# Designing a minibinder against a SpoU-type methyltransferase

A phenylalanine juts from a helix on the target, offering its aromatic ring to any partner that can cover it. Another lies a turn along, and nearby loops carry lysine, serine and acidic side chains. The target is a tRNA/rRNA methyltransferase SpoU type domain-containing protein, and the binder is an 85-residue minibinder that meets it with two helices.

Target sequence: MTNKATIGLTNPKSPSNVGAIMRASGCYQVNSVFYTGSRYGFASKFHTDTKNVSLNIPLSPAESLLDVVPEGASIVCVDLVEGAIPLPEFQHPENAFYIFGPEDGTIEQSVIDNAANVVYIPTIGCMNLAATVNVVLYDRLAKAKVSIASDDLIRTSRDTNNKVKVRS

Starting binder: GKLEKKLEEIYNRELGVLIETLTLINGYYMRKLIDLYENGGSREEIEQALEDFKKNTEKAKELFREDLAENYKKAIEEYEEEQNQ

The predicted pose of the binder on its target:
């Protein structure tokens, strides 16, 4: 209830990445998503709402991500930056504004300099942008003090009602 | 070589973004034309939607070419700097 996550995307390019991030945002109950730059801006006018989990998650342009930091949020930059904290060792703030870099570059130094924390995912090579967002959001969920896990959640969340189950 | 592999990576990434964008444009205008037909859209509205479809398709291709050229230029400059060190 005091746990809030907001996402900032630095000059994203791929409509597929933005779409996947919006679906993830619905699944993880992200409050809103901001993006900078003009590369996705052209494609955004052809974007259609997904029907399932990204309902009413705002996707808004911004001239600078630093201008749209939610009140009380700690900025967490996610990028392969020397000196960053490995994600497994990171403790997520209760109110986080996660900033991610573009598919083909890095977060600018001026944004890094304003971050409360800079984190990275310790894998061999760069991950896809949408995959990176999903990993960070799941890591936040997994480290949360209160779990929403149950068979009832499974039944209400799945798109297909199959009869497959784990057997004892 | 190294430069060839970098240029191929750039090309494949930029082509992927173009295909994604064209897919959105195609779907958007297909739905718009269906809506106009089913809801009694005027000839003028249909003709405008077709013109906008063409214009936005051409714009997507233009952005692709501009992005590709800029990324090729950057990659070549970086390669030349590495060769001079």
């Amino acid at each position: 209830m005091t746990n809030k996550a907001t996402i900032g995307l630095t000059n994203p390019k791929s409509p597929s990445n933005v779409g996947a991030i919006m679906r993830a945002s619905g699944c993880y109950q992200v409050n809103s998503v901001f993006y900078t730059g003009s590369r996705y801006g052209f494609a955004s006018k052809f974007h259609t709402d997904t029907k399932n989990v990204s309902l009413n998650i705002p996707l808004s342009p911004a001239e600078s991500l630093l201008d749209v930091v939610p009140e009380g949020a700690s900025i967490v930059c996610v990028d392969l930056v020397e000196g960053a904290i490995p994600l497994p060792e990171f403790q997520h703030p209760e109110n986080a504004f996660y900033i991610f870099g573009p598919e083909d570059g890095t977060i600018e130094q001026s944004v890094i300099d304003n971050a409360a924390n800079v984190v990275y995912i310790p894998t061999i090579g760069c991950m896809n942008l949408a995959a990176t967002v999903n990993v960070v959001l799941y890591d936040r969920l997994a480290k949360a003090k209160v779990s929403i896990a149950s068979d009832d959640l499974i039944r209400t969340s799945r798109d297909t009602n199959n009869k497959v189950k784990v057997r004892s | 070589g190294k430069l060839e592999k970098k240029l191929e990576e750039i090309y494949n990434r930029e082509l992927g973004v173009l295909i994604e964008t064209l897919t959105l444009i195609n779907g958007y205008y297909m739905r718009k034309l269906i809506d106009l037909y089913e809801n009694g859209g005027s000839r003028e509205e249909i003709e405008q939607a077709l013109e906008d479809f063409k214009k936005n398709t051409e714009k997507a291709k233009e952005l692709f070419r501009e992005d590709l050229a800029e990324n090729y230029k950057k990659a070549i400059e970086e390669y030349e700097e590495e060769q001079n060190q």

All structures and effects on binding described here are computed predictions, and none was measured in a laboratory. Each candidate is made from the working design, the best so far, and compared with it.

## Thr21Trp

The binder's Thr21, on its first helix, rests against the target's Phe42. What happens when this small residue becomes tryptophan?

The candidate is more likely to bind, by the model, and becomes the working design. Trp21 hydrogen-bonds to the backbone of target Lys13 and touches Pro15, while binder Asp67 gains a salt bridge to target Arg39. The indole probably helps by combining a broad surface with a hydrogen-bond donor.

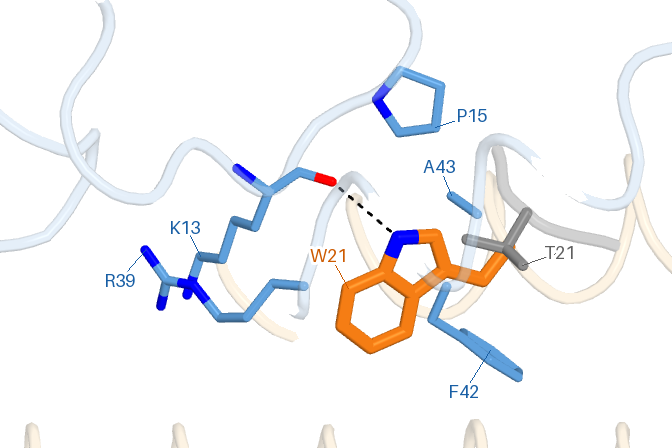
Thr21Trp, with the old side chain gray, the new one orange, and target Lys13, Pro15, Arg39, Phe42 and Ala43 blue. These views use one predicted model apiece and draw its polar contacts as dashes; only those that persist from model to model count as bonds in the text.

## Ile25Trp

One turn along, binder Ile25 lies against target Phe42 and Phe46. How does tryptophan fare here?

It brings a large predicted loss. The model cannot place the binder with confidence, so there are no new contacts to interpret. Possibly the ring is too bulky for the space isoleucine fills.

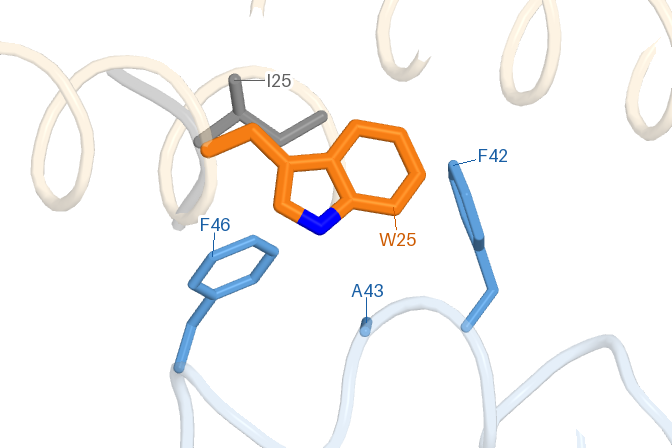
Ile25Trp beside the target's Phe42, Ala43 and Phe46.

## Leu63Met

On the second helix, binder Leu63 touches target Phe42. Does exchanging it for methionine matter?

It gives a predicted gain, and the edit is kept. Met63 still meets Phe42 and also reaches target Arg39, while binder Arg13 comes against target Asp104. A longer, unbranched side chain may lie more easily along the arginine's hydrocarbon stem.

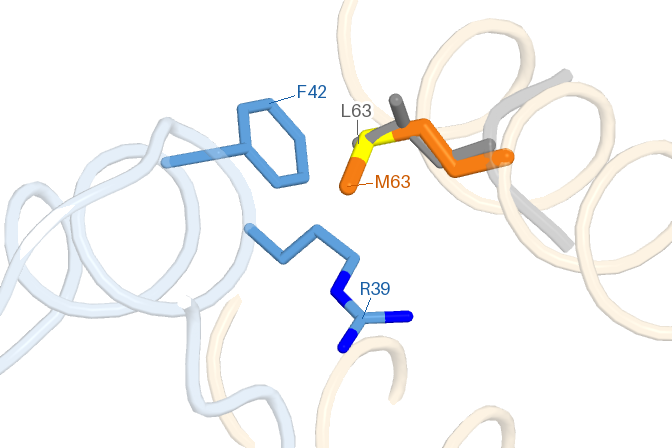
Leu63Met with the target's Arg39 and Phe42.

## Trp21Thr

Binder Trp21 now touches target Lys13 and Pro15 and bonds to the lysine's backbone. With Met63 present, what does a return to threonine do?

The model rates binding less likely, so Trp21 stays. Thr21 touches only target Phe42, and binder Ala60 loses its contact with that ring. This suggests that tryptophan's reach toward the loop still matters alongside Met63.

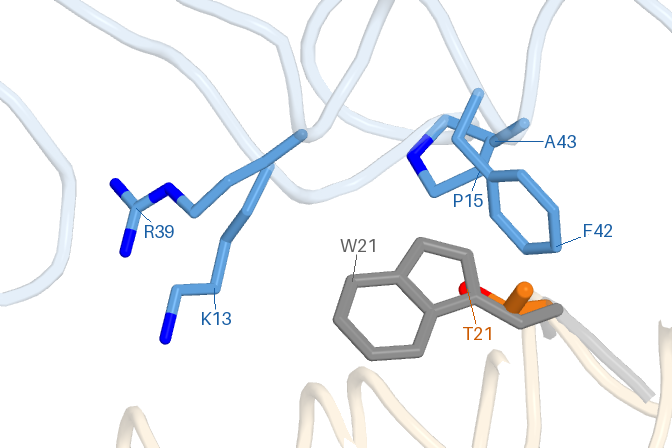
Trp21Thr among the target's Lys13, Pro15, Arg39, Phe42 and Ala43.

## Glu20Tyr

On the first helix, binder Glu20 touches target Pro15 and hydrogen-bonds to Ser14 and Ser16, including the latter's backbone. What if it becomes tyrosine?

The predicted loss is large. Tyr20 keeps the proline contact but none of the hydrogen bonds. Ser16 sits near the start of a target helix, where exposed backbone NH groups welcome a carboxylate, and a neutral phenol is probably a poor substitute.

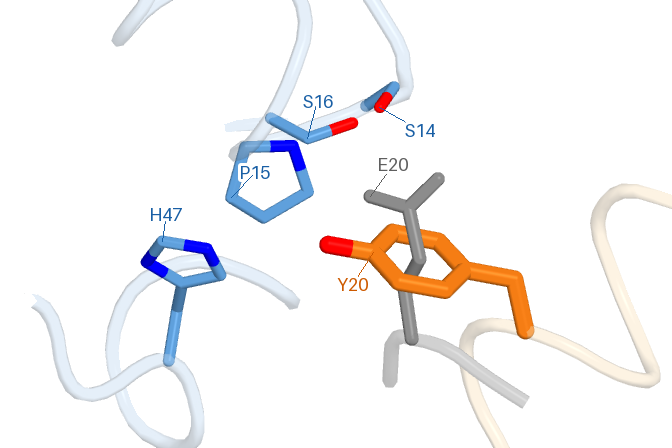
Glu20Tyr near the target's Ser14, Pro15, Ser16 and His47.

## Glu20Thr

Threonine is small and polar. How does it do in place of binder Glu20, facing the same target serines?

This candidate is far less likely to bind, by the model. Thr20 also retains only the contact with target Pro15. Since both a large and a small hydroxyl-bearing residue lose the hydrogen bonds, glutamate's combination of reach and charge seems to be what counts.

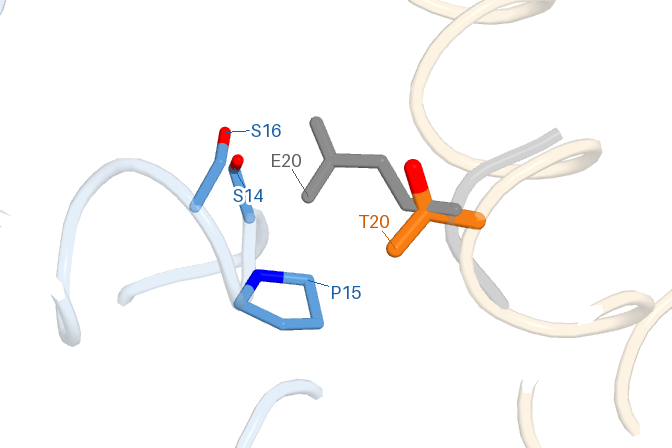
Glu20Thr with the target's Ser14, Pro15 and Ser16.

## Glu14Tyr

Binder Glu14, on the first helix, forms a salt bridge with target Lys13 but lies near the like charge of target Asp104. Where does the balance fall with an uncharged tyrosine?

It falls toward a predicted loss. Tyr14 finds no lasting partner, although binder Trp21 gains contacts with target Arg39, Phe42 and Ala43. The salt bridge is apparently worth more than relief from the repulsion.

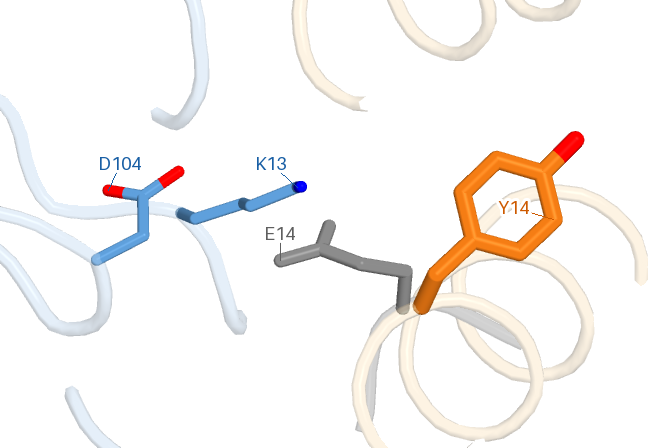
Glu14Tyr beside the target's Lys13 and Asp104.

## Asn71His

Binder Asn71, on the second helix, leans against target Asp104 and hydrogen-bonds to it. What follows from a change to histidine?

Binding becomes less likely, by the model. His71 keeps both interactions, so its own contacts do not explain the result. The cost may lie elsewhere: binder Lys74 loses a hydrogen bond to the backbone of Asp104, and binder Val17 parts from target Ser14.

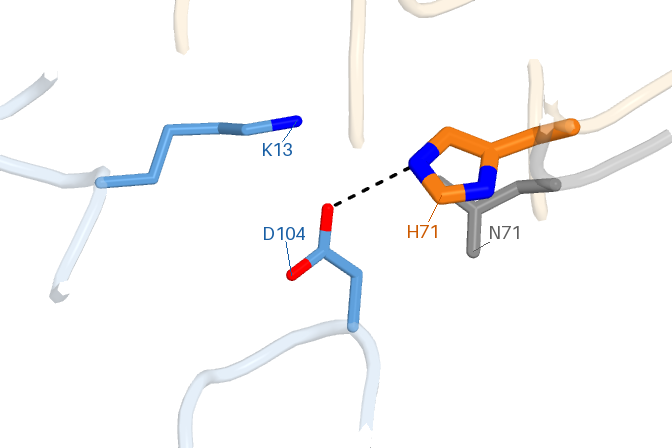
Asn71His with the target's Lys13 and Asp104.

## Asn71Tyr

Tyrosine carries its polar group farther out. What happens when it replaces binder Asn71 against target Asp104?

A large predicted loss follows. Tyr71 hydrogen-bonds to both Asp104 and Arg39 of the target, but Arg39 loses its salt bridge with binder Asp67 and its contact with binder Met63. The bond from binder Lys74 goes too. The ring seems to gain its new partner at its neighbours' expense.

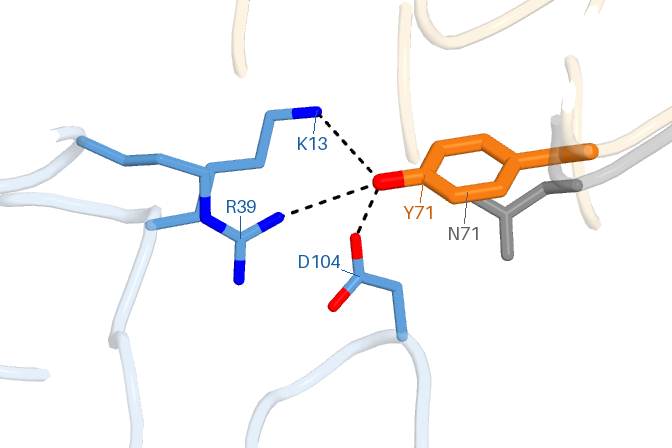
Asn71Tyr among the target's Lys13, Arg39 and Asp104.

## Asn71Arg

Target Asp104, the partner of binder Asn71, is negatively charged. How does a positive arginine fare opposite it?

The model finds this candidate less likely to bind. Arg71 touches Asp104 without forming a salt bridge and comes close to the positive target Lys13, while binder Lys74 again loses its hydrogen bond. Mixed charges on this patch probably make an added charge hard to place.

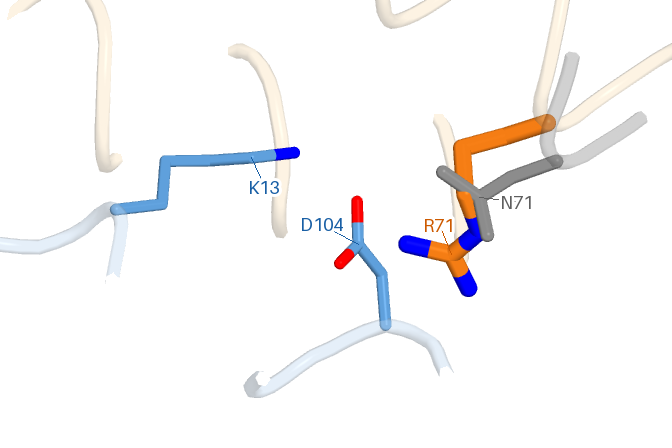
Asn71Arg near the target's Lys13 and Asp104.

## Asn71Asp

Aspartate has nearly the shape of asparagine. What does it do in place of binder Asn71, which hydrogen-bonds to target Asp104?

It produces a predicted loss, and Asn71 remains. Asp71 still touches Asp104, but the hydrogen bond is gone and like charges now sit together. Taken as a set, these edits suggest that the position suits a small, neutral hydrogen-bond donor.

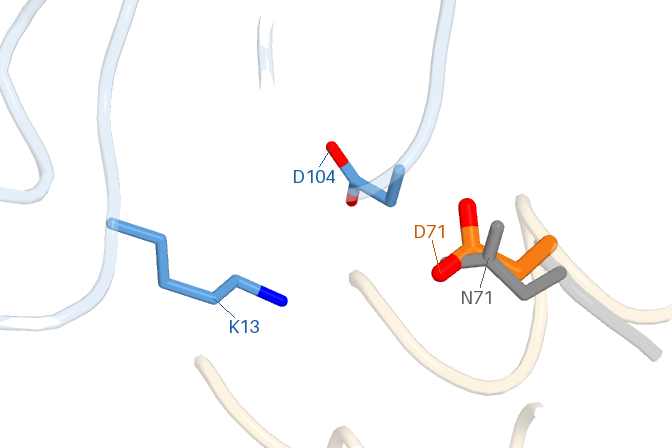
Asn71Asp beside the target's Lys13 and Asp104.

## Arg31Tyr

Binder Arg31, farther along the first helix, only grazes target Phe46 and Thr48. Does tyrosine make a difference?

Predicted binding is essentially unchanged, and the working design keeps arginine. Tyr31 settles against Thr48, while binder Asn71 loses its close fit with target Asp104. A contact at the rim of the interface may simply count for little.

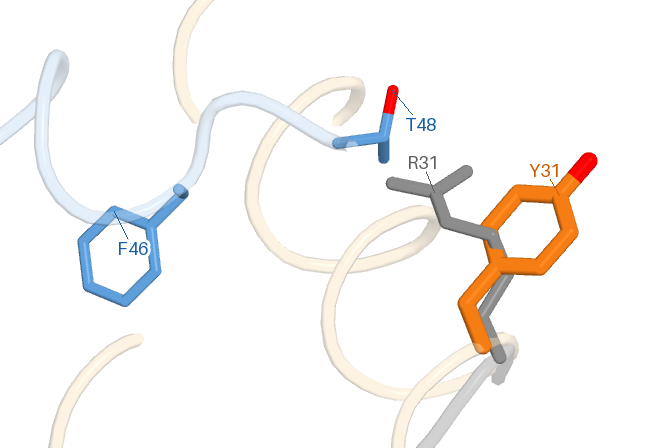
Arg31Tyr with the target's Phe46 and Thr48.

## Ile25Tyr

Binder Ile25 sits against the rings of target Phe42 and Phe46. What comes of offering them a tyrosine?

The candidate is much less likely to bind, by the model. Tyr25 touches both rings, but binder Val17 loses target Ser14 and binder Ala60 loses Phe42. Together with the tryptophan result, this suggests that a bulky aromatic here disturbs how the helices sit on the target.

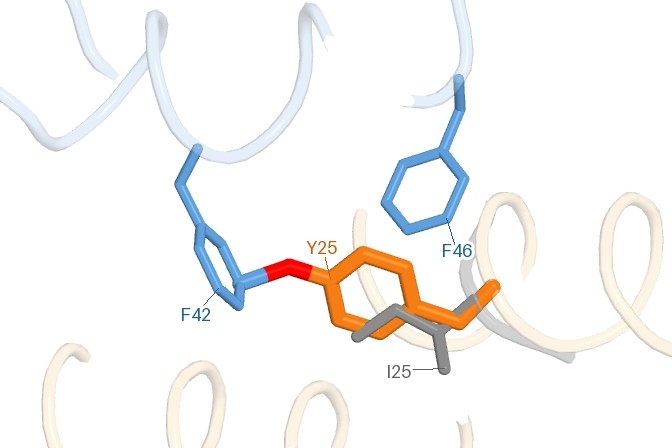
Ile25Tyr beside the target's Phe42 and Phe46.

## Val17Leu

On the first helix, binder Val17 contacts the target's loop residues Lys13 and Ser14. What does leucine, one carbon larger, change?

The result is a predicted gain, and Leu17 joins the working design. It keeps Lys13 and trades Ser14 for target Glu103. Elsewhere, binder Glu14, Glu20 and Trp21 settle against target Asp104, Ser14 and Arg39 respectively, though some contacts disappear, including that of Trp21 with target Pro15. The extra length plausibly helps by spanning the neighbouring loops.

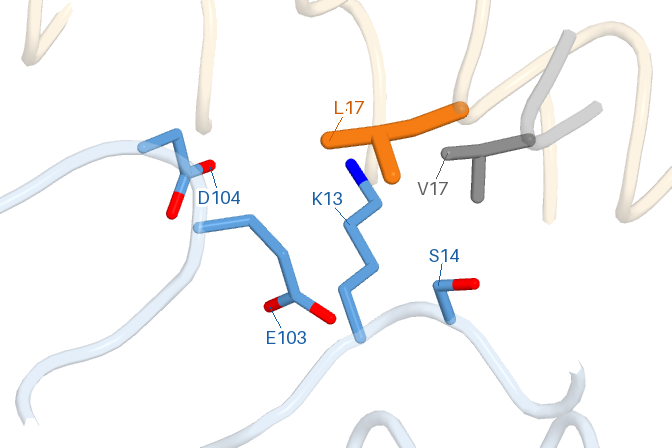
Val17Leu among the target's Lys13, Ser14, Glu103 and Asp104.

## Glu20Thr alongside Leu17

Binder Glu20 still hydrogen-bonds to target Ser14 and Ser16. How does threonine fare now that Leu17 is nearby?

It gives a predicted loss, though a less severe one than before. Thr20 merely brushes Ser14 and makes none of the hydrogen bonds. Glutamate's hold on the serines appears to matter in either setting.

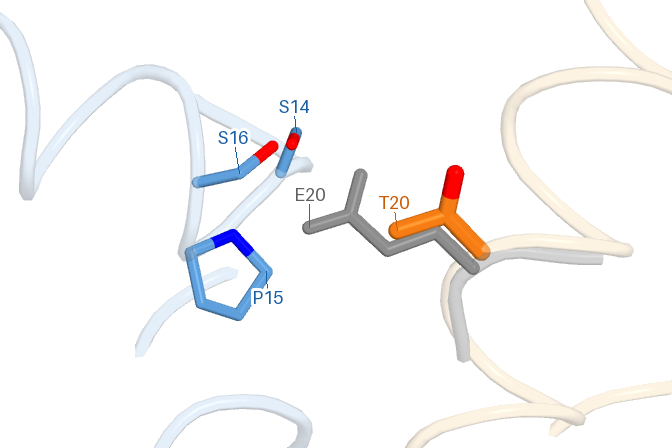
Glu20Thr near the target's Ser14, Pro15 and Ser16.

## Asp67Glu

Binder Asp67, on the second helix, forms salt bridges with target Lys13 and Arg39, close to the like-charged Asp104. What if it is lengthened to glutamate?

The candidate is about as likely to bind, by the model, so Asp67 stays. Glu67 keeps both bridges and lies against Arg39, while binder Glu14 loses its bridge to Lys13. Either acid seems able to serve here.

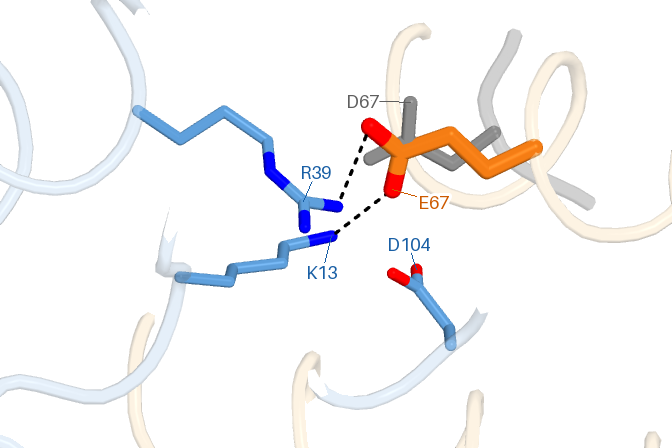
Asp67Glu with the target's Lys13, Arg39 and Asp104.

## Phe64Leu

Binder Phe64, also on the second helix, makes only glancing contact with target Lys13. What is the effect of a smaller leucine?

The effect is a predicted loss. Leu64 is just as marginal a partner for Lys13, so direct contacts offer no explanation. Binder Leu17 does lose target Glu103, which hints that the phenylalanine may support other interface residues from behind.

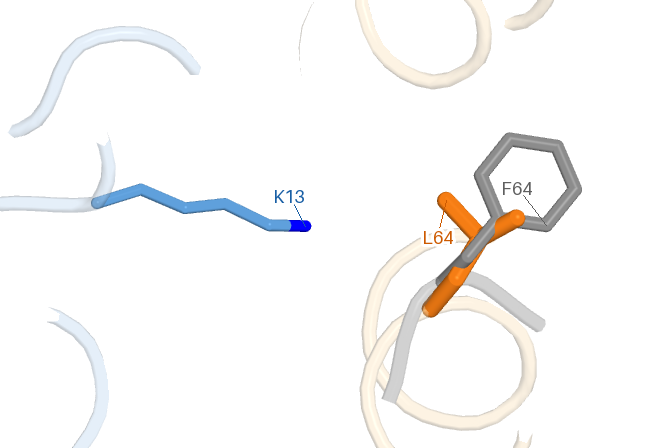
Phe64Leu beside the target's Lys13.

## Asp67Trp

Target Lys13 and Arg39 pair with binder Asp67, and such positive groups can also lie against aromatic rings. What happens with tryptophan in that position?

Binding is far less likely, by the model. Trp67 touches both residues, but the salt bridges vanish, and binder Glu14, Leu17 and Trp21 lose contacts with target Asp104, Glu103 and Lys13 respectively. Lost charge and added crowding probably both contribute.

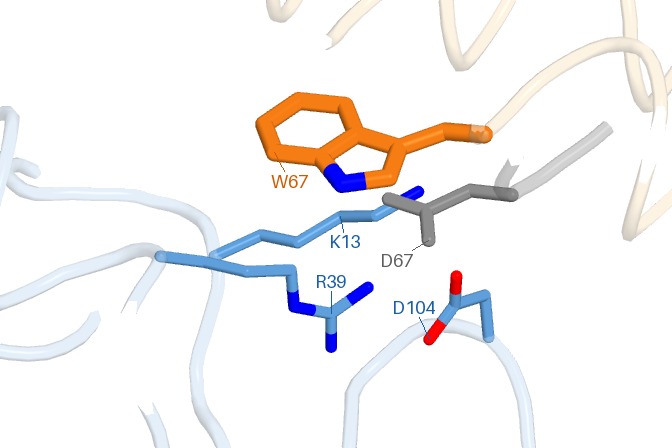
Asp67Trp among the target's Lys13, Arg39 and Asp104.

## Val17Leu/Thr21Trp/Leu63Met

The best design overall carries Val17Leu/Thr21Trp/Leu63Met. It shows a large predicted gain over the start, and its interface is modelled with confidence.

Final binder: GKLEKKLEEIYNRELGLLIEWLTLINGYYMRKLIDLYENGGSREEIEQALEDFKKNTEKAKEMFREDLAENYKKAIEEYEEEQNQ

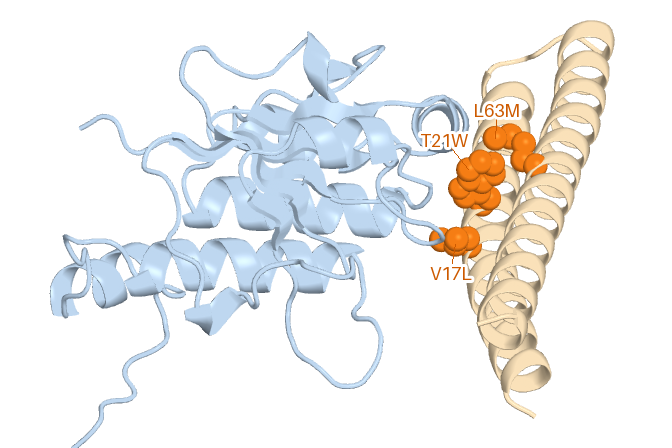
The final complex, with the target pale blue, the binder pale orange and the Val17Leu/Thr21Trp/Leu63Met side chains as orange spheres.

## What this target wants from a binder

Against target Phe42 and Phe46, the predictions favor a compact hydrophobic residue, isoleucine, at binder position 25. Binder Tyr28, Tyr29, Asn56 and Lys59 also cover this patch, though their roles are untested. Extra reach is favored nearby: binder Leu17 spans target Lys13 and Glu103, and binder Met63 extends to target Arg39. Binder Trp21 bonds to the backbone of target Lys13 and, in the final design, lies against Lys13, Arg39, Phe42 and Ala43.

Among the binder's polar positions, the model prefers glutamate at 20 for target Ser14 and Ser16, glutamate at 14 for target Lys13, either acid at 67 for target Lys13 and Arg39, and a small neutral asparagine at 71 beside target Asp104. It also prefers to keep binder Phe64, despite its scant contact with the target.

The predictions argue against large aromatics at binder positions 14, 20, 25, 67 and 71, against threonine at 20 or 21, and against histidine or either charge at 71. They favor added nonpolar surface where it reaches new parts of the target while leaving the salt bridges and the hydrogen bonds to the serines in place.